# Side-chain swaps in a nanobody against a RelE/ParE toxin

The target is a bacterial type II toxin-antitoxin system toxin of the RelE/ParE family: MTGSMQIAFLETAQGELDGAIEYYNRERHSLGDEFLIEVLRALDRIAAFPEAWPQFSTRTRRCLLKRFPYGIIYQYSGNSILVIAVAHLHRKPDYWKRRHRV

The starting nanobody, numbered sequentially along its chain: QVQLQESGGGLVQAGGSLRLSCKASGIDFSLQILTWYRQAPGKERELVALIDVKDLIVTVDSVKGRFTISRDNVQNTVYLEMNNLKPEDTAVYYCNARNEKTLKSYWGQGTQVTVSS

Predicted structure:
């Protein structure tokens, strides 16, 4: 039981989640539902071990999804997790290099 | 056979409160991921709050501290307590129940929430 850990999405991250679900459902029946479930399973793992995931920036960590080219970018503080982004990892190989320079 | 029925919507002034309920028959809510969505005129449906089978709670940040999702598995009901309502919360609110393994899901018909300034 993950207990009382509270998870919130920034509105931009919520939009990224909903957009990805819609995109995958258009690609194949129920694929967007599979994406949502994968995100929720990742959030369960984050909630259970919020500091186990690699730092992405000074104040964020990143948990990669297994079946989809996405990462969950989040902040952890107290009993609260704030999802900053549901970020696609594909198409621009240097995308993460610019993030890491900051 | 499976029915989800939302209730508790209505017209309320800004700063007010409402409690939405979604009662189910034909499925066992203790086995479901329960989600409140909303859709404002001219906008896409968006997730507001979710509670999973292990009671993990996810909300959109714009309602954090104002909205609380909970469930009562004995009453087979999920709730959304909405406090400090703002005009931008005006929308039709839908309840969704989804089995995490089969992905089968069910939707209610929606309940209108209107927040006047």
């Amino acid at each position: 039981m993950t207990g009382s850990m509270q998870i919130a999405f920034l509105e931009t991250a919520q939009g990224e989640l909903d957009g990805a679900i819609e995109y995958y459902n258009r690609e194949r029946h129920s694929l967007g539902d599979e994406f949502l479930i994968e995100v929720l399973r990742a959030l369960d793992r984050i909630a259970a071990f919020p500091e186990a995931w690699p730092q992405f920036s000074t104040r964020t960590r990143r948990c990669l999804l297994k079946r989809f080219p996405y990462g969950i970018i989040y902040q952890y503080s107290g009993n609260s997790i704030l999802v900053i982004a549901v970020a696609h990892l594909h198409r621009k190989p240097d995308y993460w290099k610019r993030r890491h320079r900051v | 056979q499976v029915q989800l029925q939302e209730s508790g919507g209505g017209l309320v002034q800004a700063g007010g409160s409402l409690r939405l309920s979604c009662k189910a028959s034909g499925i066992d809510f203790s086995l479901q991921i329960l989600t409140w969505y909303r859709q404002a005129p001219g906008k896409e449906r968006e997730l507001v709050a979710l509670i999973d089978v292990k009671d993990l709670i996810v909300t959109v940040d714009s309602v954090k501290g104002r909205f609380t999702i909970s469930r009562d598995n004995v009453q087979n009901t999920v709730y959304l307590e909405m406090n400090n309502l703002k005009p931008e919360d005006t929308a039709v609110y839908y309840c969704n129940a989804r089995n995490e393994k089969t992905l089968k899901s069910y939707w209610g018909q929606g309940t209108q929430v209107t927040v006047s300034s």

Nothing here is measured: every structure and every effect on binding is a computed prediction.

## Mutant 1

The nanobody takes Asp28Thr in CDR1 and Lys104Gly in CDR3. Neither old residue touches the target steadily. The pair is predicted to make it bind much better, and this mutant becomes the template for further swaps.

Thr28 stays clear and Gly104 only grazes target Asp33, but CDR3 rearranges its contacts. Arg98 packs on target Leu36, Glu100 meets target Ile37, and Leu103 trades packing on target Asp33 for a backbone hydrogen bond to Ser30. Glycine's flexibility may let the loop settle, though neither swap is tested alone.

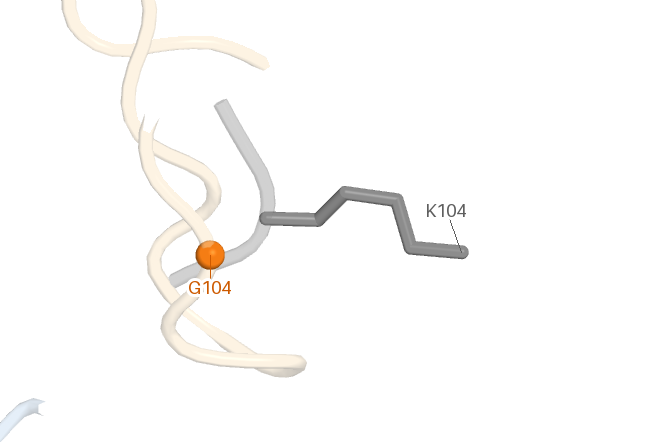
Lys104Gly, with no target residue near enough to draw; close-ups show old side chains in gray, new ones in orange and target residues in blue. In every panel, a dashed line is a polar contact in that particular model; the discussion ignores those that don't recur across predictions.

## Mutant 2

Val58Ile enlarges a CDR2 residue resting on target Ile7 and Phe9, while Gly104Lys restores lysine near target Asp33. Against the template, the pair likely loses heavily on predicted binding.

No reliable bound pose emerges. Losing glycine may undo the CDR3 arrangement, but either swap could be responsible.

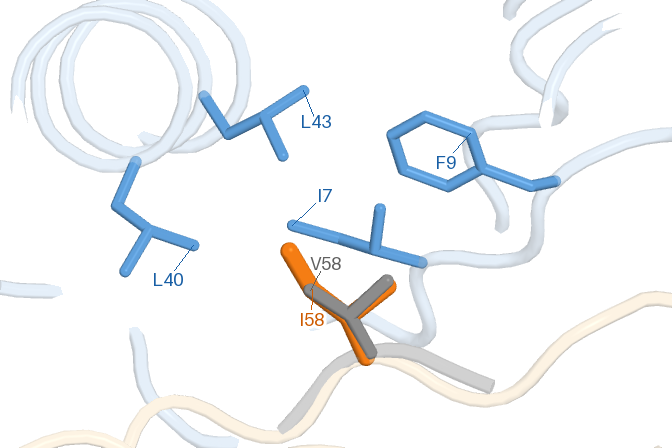
Val58Ile overlaid on the template's pose, with target Ile7, Phe9, Leu40 and Leu43.

## Mutant 3

Val58Ile now accompanies Leu103Phe. The CDR3 leucine packs on target Glu34, and its backbone bonds to target Ser30. Relative to the template, this mutant probably binds about the same in the model, so neither swap is kept.

Ile58 additionally reaches target Leu43, Phe103 lies on target Glu34 and Ile37, and binder Ser105 bonds to target Asp33. Hydrogen bonds to target Ser30 and Ser80 disappear, perhaps cancelling the gains. That Ile58 fits here casts suspicion on Lys104 in mutant 2.

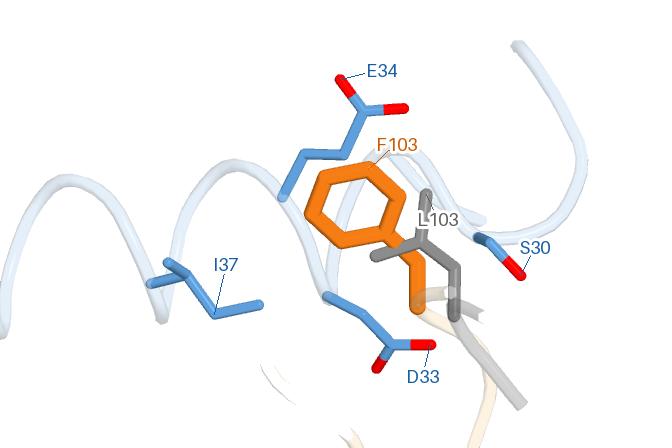
Leu103Phe with target Ser30, Asp33, Glu34 and Ile37.

## Mutant 4

Ile33Leu reshapes a CDR1 side chain that packs on target Leu40. The swap is predicted to make the nanobody bind much worse.

The model cannot place it confidently. Both residues are equally large and greasy, so isoleucine's branching near the backbone probably matters.

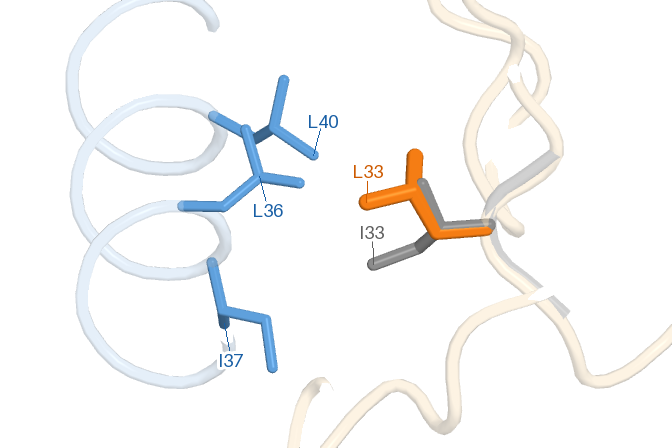
Ile33Leu overlaid on the template's pose, with target Leu36, Ile37 and Leu40.

## Mutant 5

Asp52Tyr replaces a CDR2 negative charge sitting close to another, target Asp44. Against the template, it is predicted to lose by a wide margin.

The charge pairing goes and Tyr52 packs on target Leu40, while binder Leu47 meets target Gln14. However, binder Leu50 leaves target Leu36, and binder Lys64 loses its bond to target Ser80. The bulkier residue may push the surfaces out of alignment.

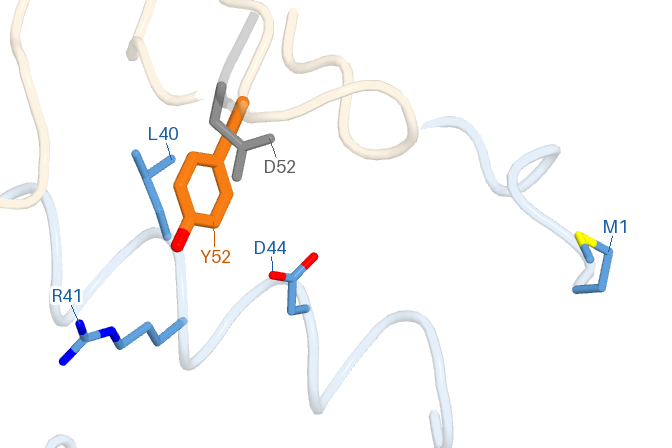
Asp52Tyr with target Met1, Leu40, Arg41 and Asp44.

## Mutant 6

Val58Ile, over target Ile7 and Phe9, is paired with Ser105Ala in CDR3, where serine brushes target Asp33. Relative to the template, the modelled mutant probably binds worse.

Ile58 again reaches target Leu43 and Ala105 still brushes Asp33, but binder Arg98 stops packing on that aspartate. Losing a hydroxyl beside the acid may hurt, although Ile58 could contribute.

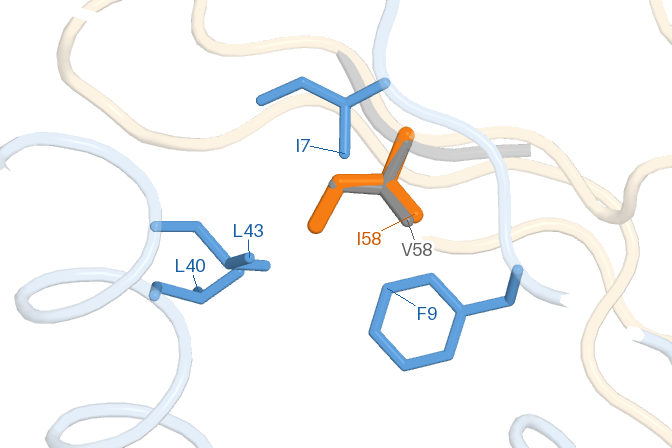
Val58Ile with target Ile7, Phe9, Leu40 and Leu43.

## Mutant 7

Leu56Tyr alters a CDR2 contact with target Ile7 and Leu43, and Leu103Ile alters the CDR3 residue on target Ser30 and Glu34. Together they are expected to weaken binding sharply.

No convincing complex forms. Tyrosine may fit the leucine's site poorly, or isoleucine may strain the loop.

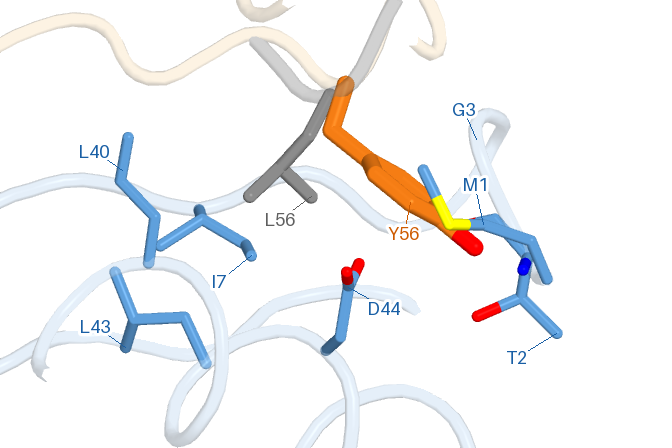
Leu56Tyr overlaid on the template's pose, with target residues including Ile7, Leu40, Leu43 and Asp44.

## Mutant 8

Arg98His replaces the CDR3 arginine that forms a salt bridge with target Asp33 and packs on it and Leu36. Against the template, predicted binding falls far behind.

The pose becomes uncertain. Histidine is shorter and mostly neutral, so it probably supplies neither the reach nor the charge.

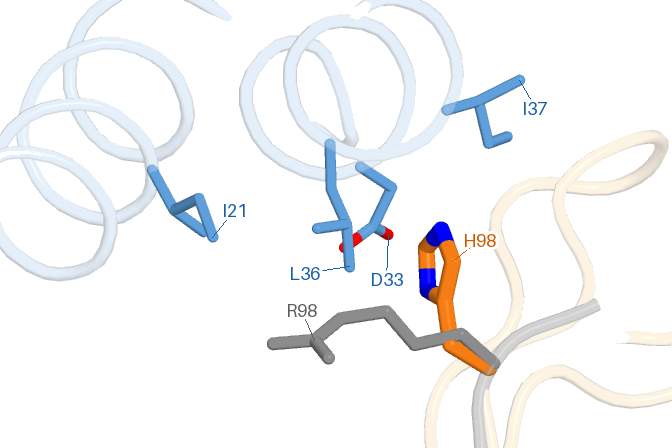
Arg98His overlaid on the template's pose, with target Ile21, Asp33, Leu36 and Ile37.

## Mutant 9

Leu56Asn puts an amide where leucine touches target Ile7 and Leu43. Relative to the template, the model suggests much weaker binding.

There is no dependable pose. Asparagine is close to leucine in size, but these oily neighbours probably offer its polar atoms no partners.

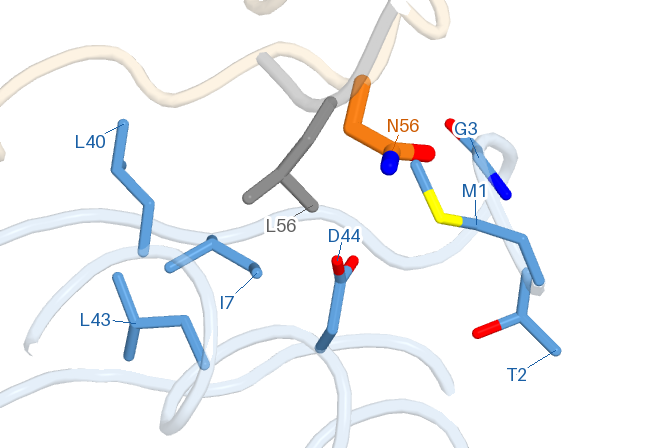
Leu56Asn overlaid on the template's pose, with target residues including Ile7, Leu40, Leu43 and Asp44.

## Mutant 10

Leu50Arg changes the CDR2 residue lying against Leu36 and Leu40 on a target helix. It is predicted to make the nanobody bind far worse.

The model finds no settled arrangement. A long, charged side chain likely suits this compact leucine cluster poorly.

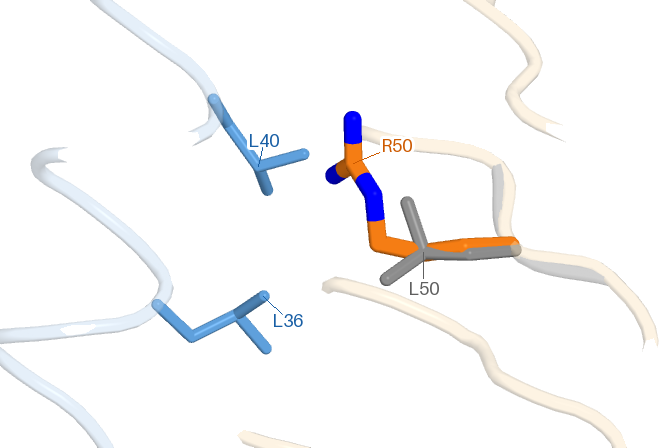
Leu50Arg overlaid on the template's pose, with target Leu36 and Leu40.

## Mutant 11

Leu56Arg brings positive charge to the contact with target Ile7 and Leu43, near target Asp44. Against the template, it likely loses badly on computed binding.

No trustworthy pose appears, despite the nearby acid. Taken with tyrosine and asparagine, this suggests the site prefers a medium-sized, nonpolar side chain.

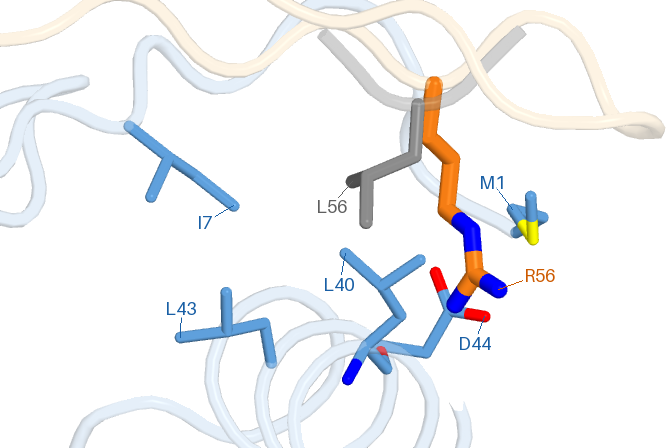
Leu56Arg overlaid on the template's pose, with target Met1, Ile7, Leu40, Leu43 and Asp44.

## Mutant 12

Ile33Trp enlarges the contact with target Leu40, and Asp52Ile removes the charge near target Asp44. Relative to the template, the pair is expected to bind much worse.

The complex is not confidently modelled. Both positions have already resisted change individually, and added bulk at either could crowd the helix.

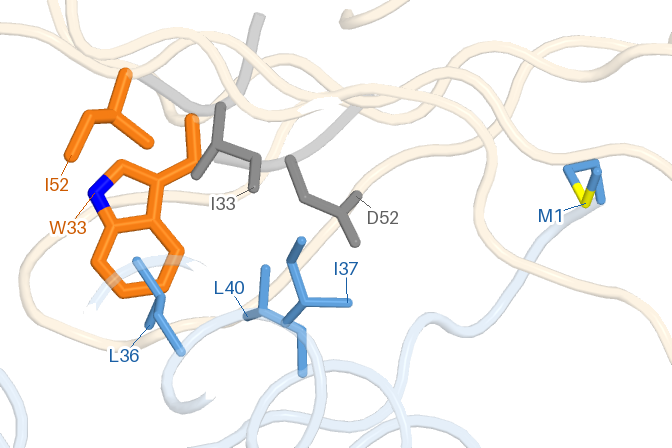
Ile33Trp and Asp52Ile with target Met1, Leu36, Ile37 and Leu40.

## Mutant 13

Ser105Asn lengthens the CDR3 residue that brushes target Asp33. The swap is predicted to make the nanobody bind better, and this becomes the template.

Asn105 hydrogen-bonds to Asp33, probably because its amide reaches farther than serine's hydroxyl. Binder Glu44 also leaves the like-charged target Glu22, while binder Leu103 loses its backbone bond to target Ser30.

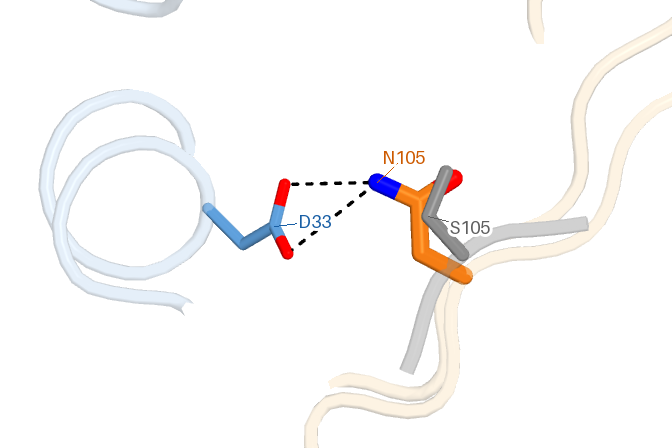
Ser105Asn with target Asp33.

## Mutant 14

Ile57Glu changes a CDR2 residue in only slight contact with target Ile7. Against the new template, it is predicted to lose heavily.

No reliable pose remains, which so faint a contact cannot explain. Isoleucine may help hold the neighbouring binder residues in shape.

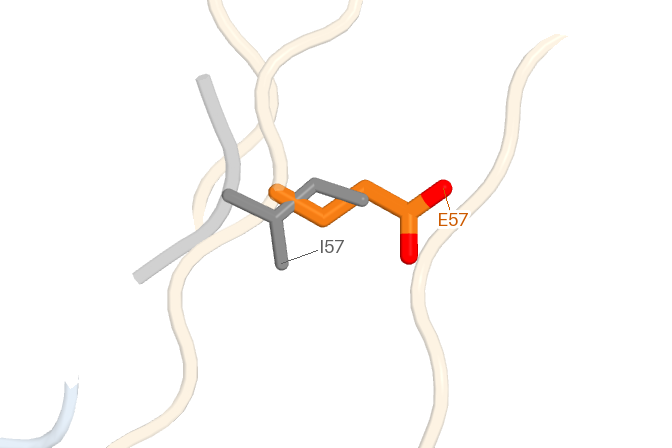
Ile57Glu overlaid on the template's pose, with no target residue near enough to draw.

## Mutant 15

Thr59Arg changes a CDR2 residue whose backbone pairs with the target strand at Ile7 and Phe9. Arg98Asn replaces the arginine on target Asp33 and Leu36. Relative to the template, modelled binding is probably far weaker.

The nanobody has no clear placement. As with histidine, losing Arg98's salt bridge could suffice, so Arg59's own effect is unknown.

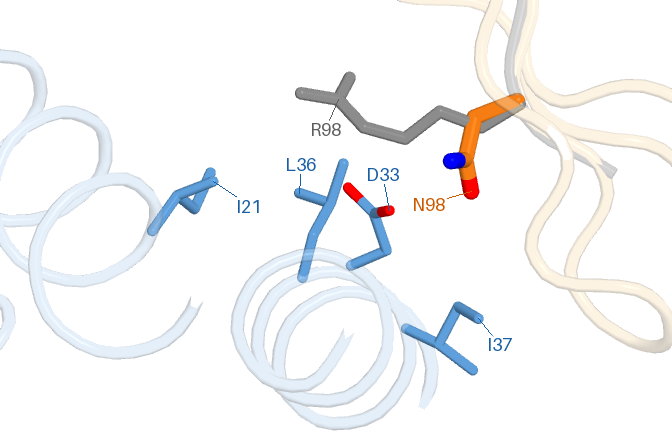
Arg98Asn overlaid on the template's pose, with target Ile21, Asp33, Leu36 and Ile37.

## Mutant 16

Thr28Ile and Leu31Glu alter CDR1 residues without steady target contacts. They are predicted to leave binding about the same, and are not kept.

Neither new residue engages the target, which likely explains the tolerance. Binder Glu44 returns near target Glu22 without evident cost.

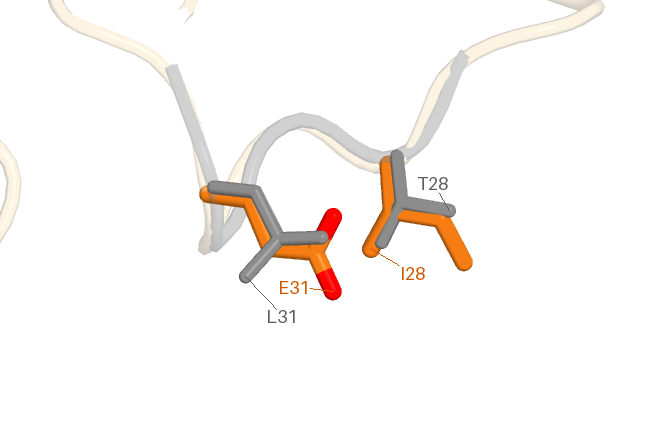
Thr28Ile and Leu31Glu, with no target residue near enough to draw.

## Mutant 17

In CDR3, Glu100Lys reverses a charge resting on target Ile37, and Leu103Met changes the contact with target Ser30 and Glu34. Against the template, the pair is expected to lose by a lot.

No confident arrangement results. Lysine might be repelled by target Arg41, or flexible methionine might pack less firmly; the effects cannot be separated.

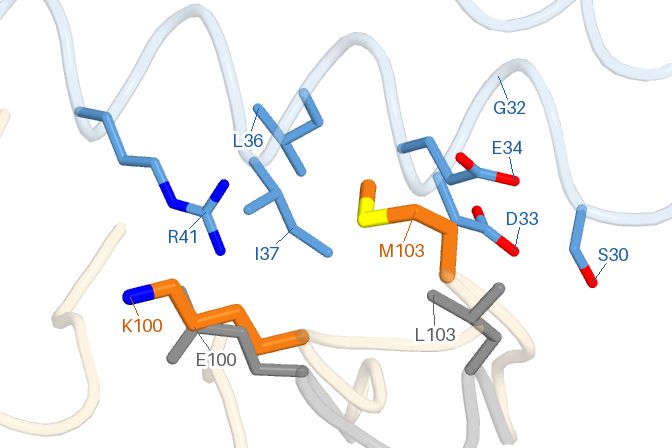
Glu100Lys and Leu103Met overlaid on the template's pose, with target residues including Ser30, Glu34, Ile37 and Arg41.

## Mutant 18

Leu50Tyr enlarges the contact with target Leu36 and Leu40, while Asp52Met replaces the acid near target Asp44. Relative to the template, the prediction is much weaker binding.

Tyr50 keeps both leucines, Met52 meets target Leu40, and binder Leu47 and Leu56 gain packing on target Gln14 and Asp44, respectively. Yet binder Arg98 and Leu103 stop packing on target Asp33 and Ser30. Extra CDR2 bulk may lever CDR3 away.

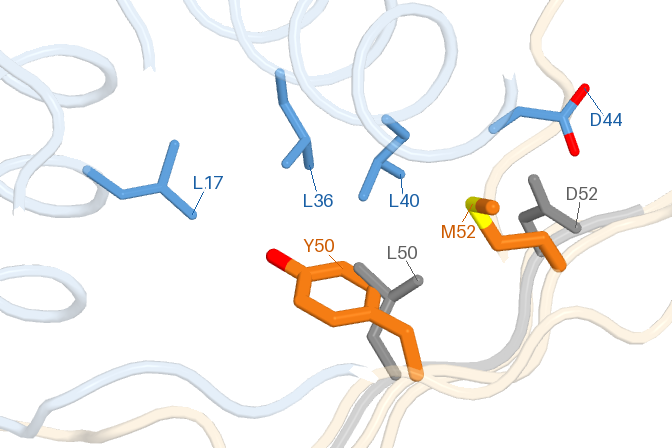
Leu50Tyr and Asp52Met with target Leu17, Leu36, Leu40 and Asp44.

## What this target wants

The best design is mutant 13, carrying Asp28Thr, Lys104Gly and Ser105Asn. It has a confidently modelled interface and is predicted to bind far better than the starting nanobody.

Its sequence: QVQLQESGGGLVQAGGSLRLSCKASGITFSLQILTWYRQAPGKERELVALIDVKDLIVTVDSVKGRFTISRDNVQNTVYLEMNNLKPEDTAVYYCNARNEKTLGNYWGQGTQVTVSS

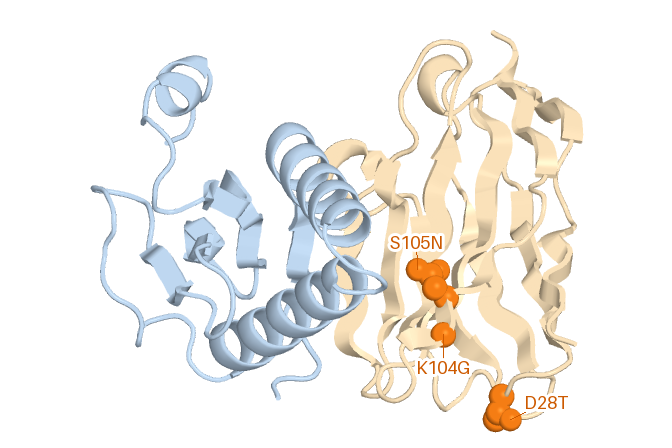
The final complex, with the target in pale blue, the binder in pale orange and side chains changed from the start as orange spheres.

The predictions favor keeping a hydrophobic centre of closely fitted aliphatic residues: binder Ile33 and Leu50 against target Leu40, and Leu56 and Val58 against target Ile7. Beside it, the backbones of binder Thr59 and Asp61 pair with the target strand around Phe9, while binder Val60 and Ser62 meet target Glu11.

In CDR3, they favor Arg98's positive charge and Asn105's hydrogen-bonding amide at target Asp33, with Glu100 and Leu103 covering target Ile37 and Glu34. Flexible Gly104 also appears helpful, though it is never tested alone.

They disfavor polar or charged residues at binder positions 50 and 56, shorter replacements for Arg98, glutamate at 57, and even leucine at 33. Larger hydrophobic replacements for binder Asp52 also fare poorly, despite its like-charged neighbour. Here, extra packing in one spot often comes with lost contacts elsewhere.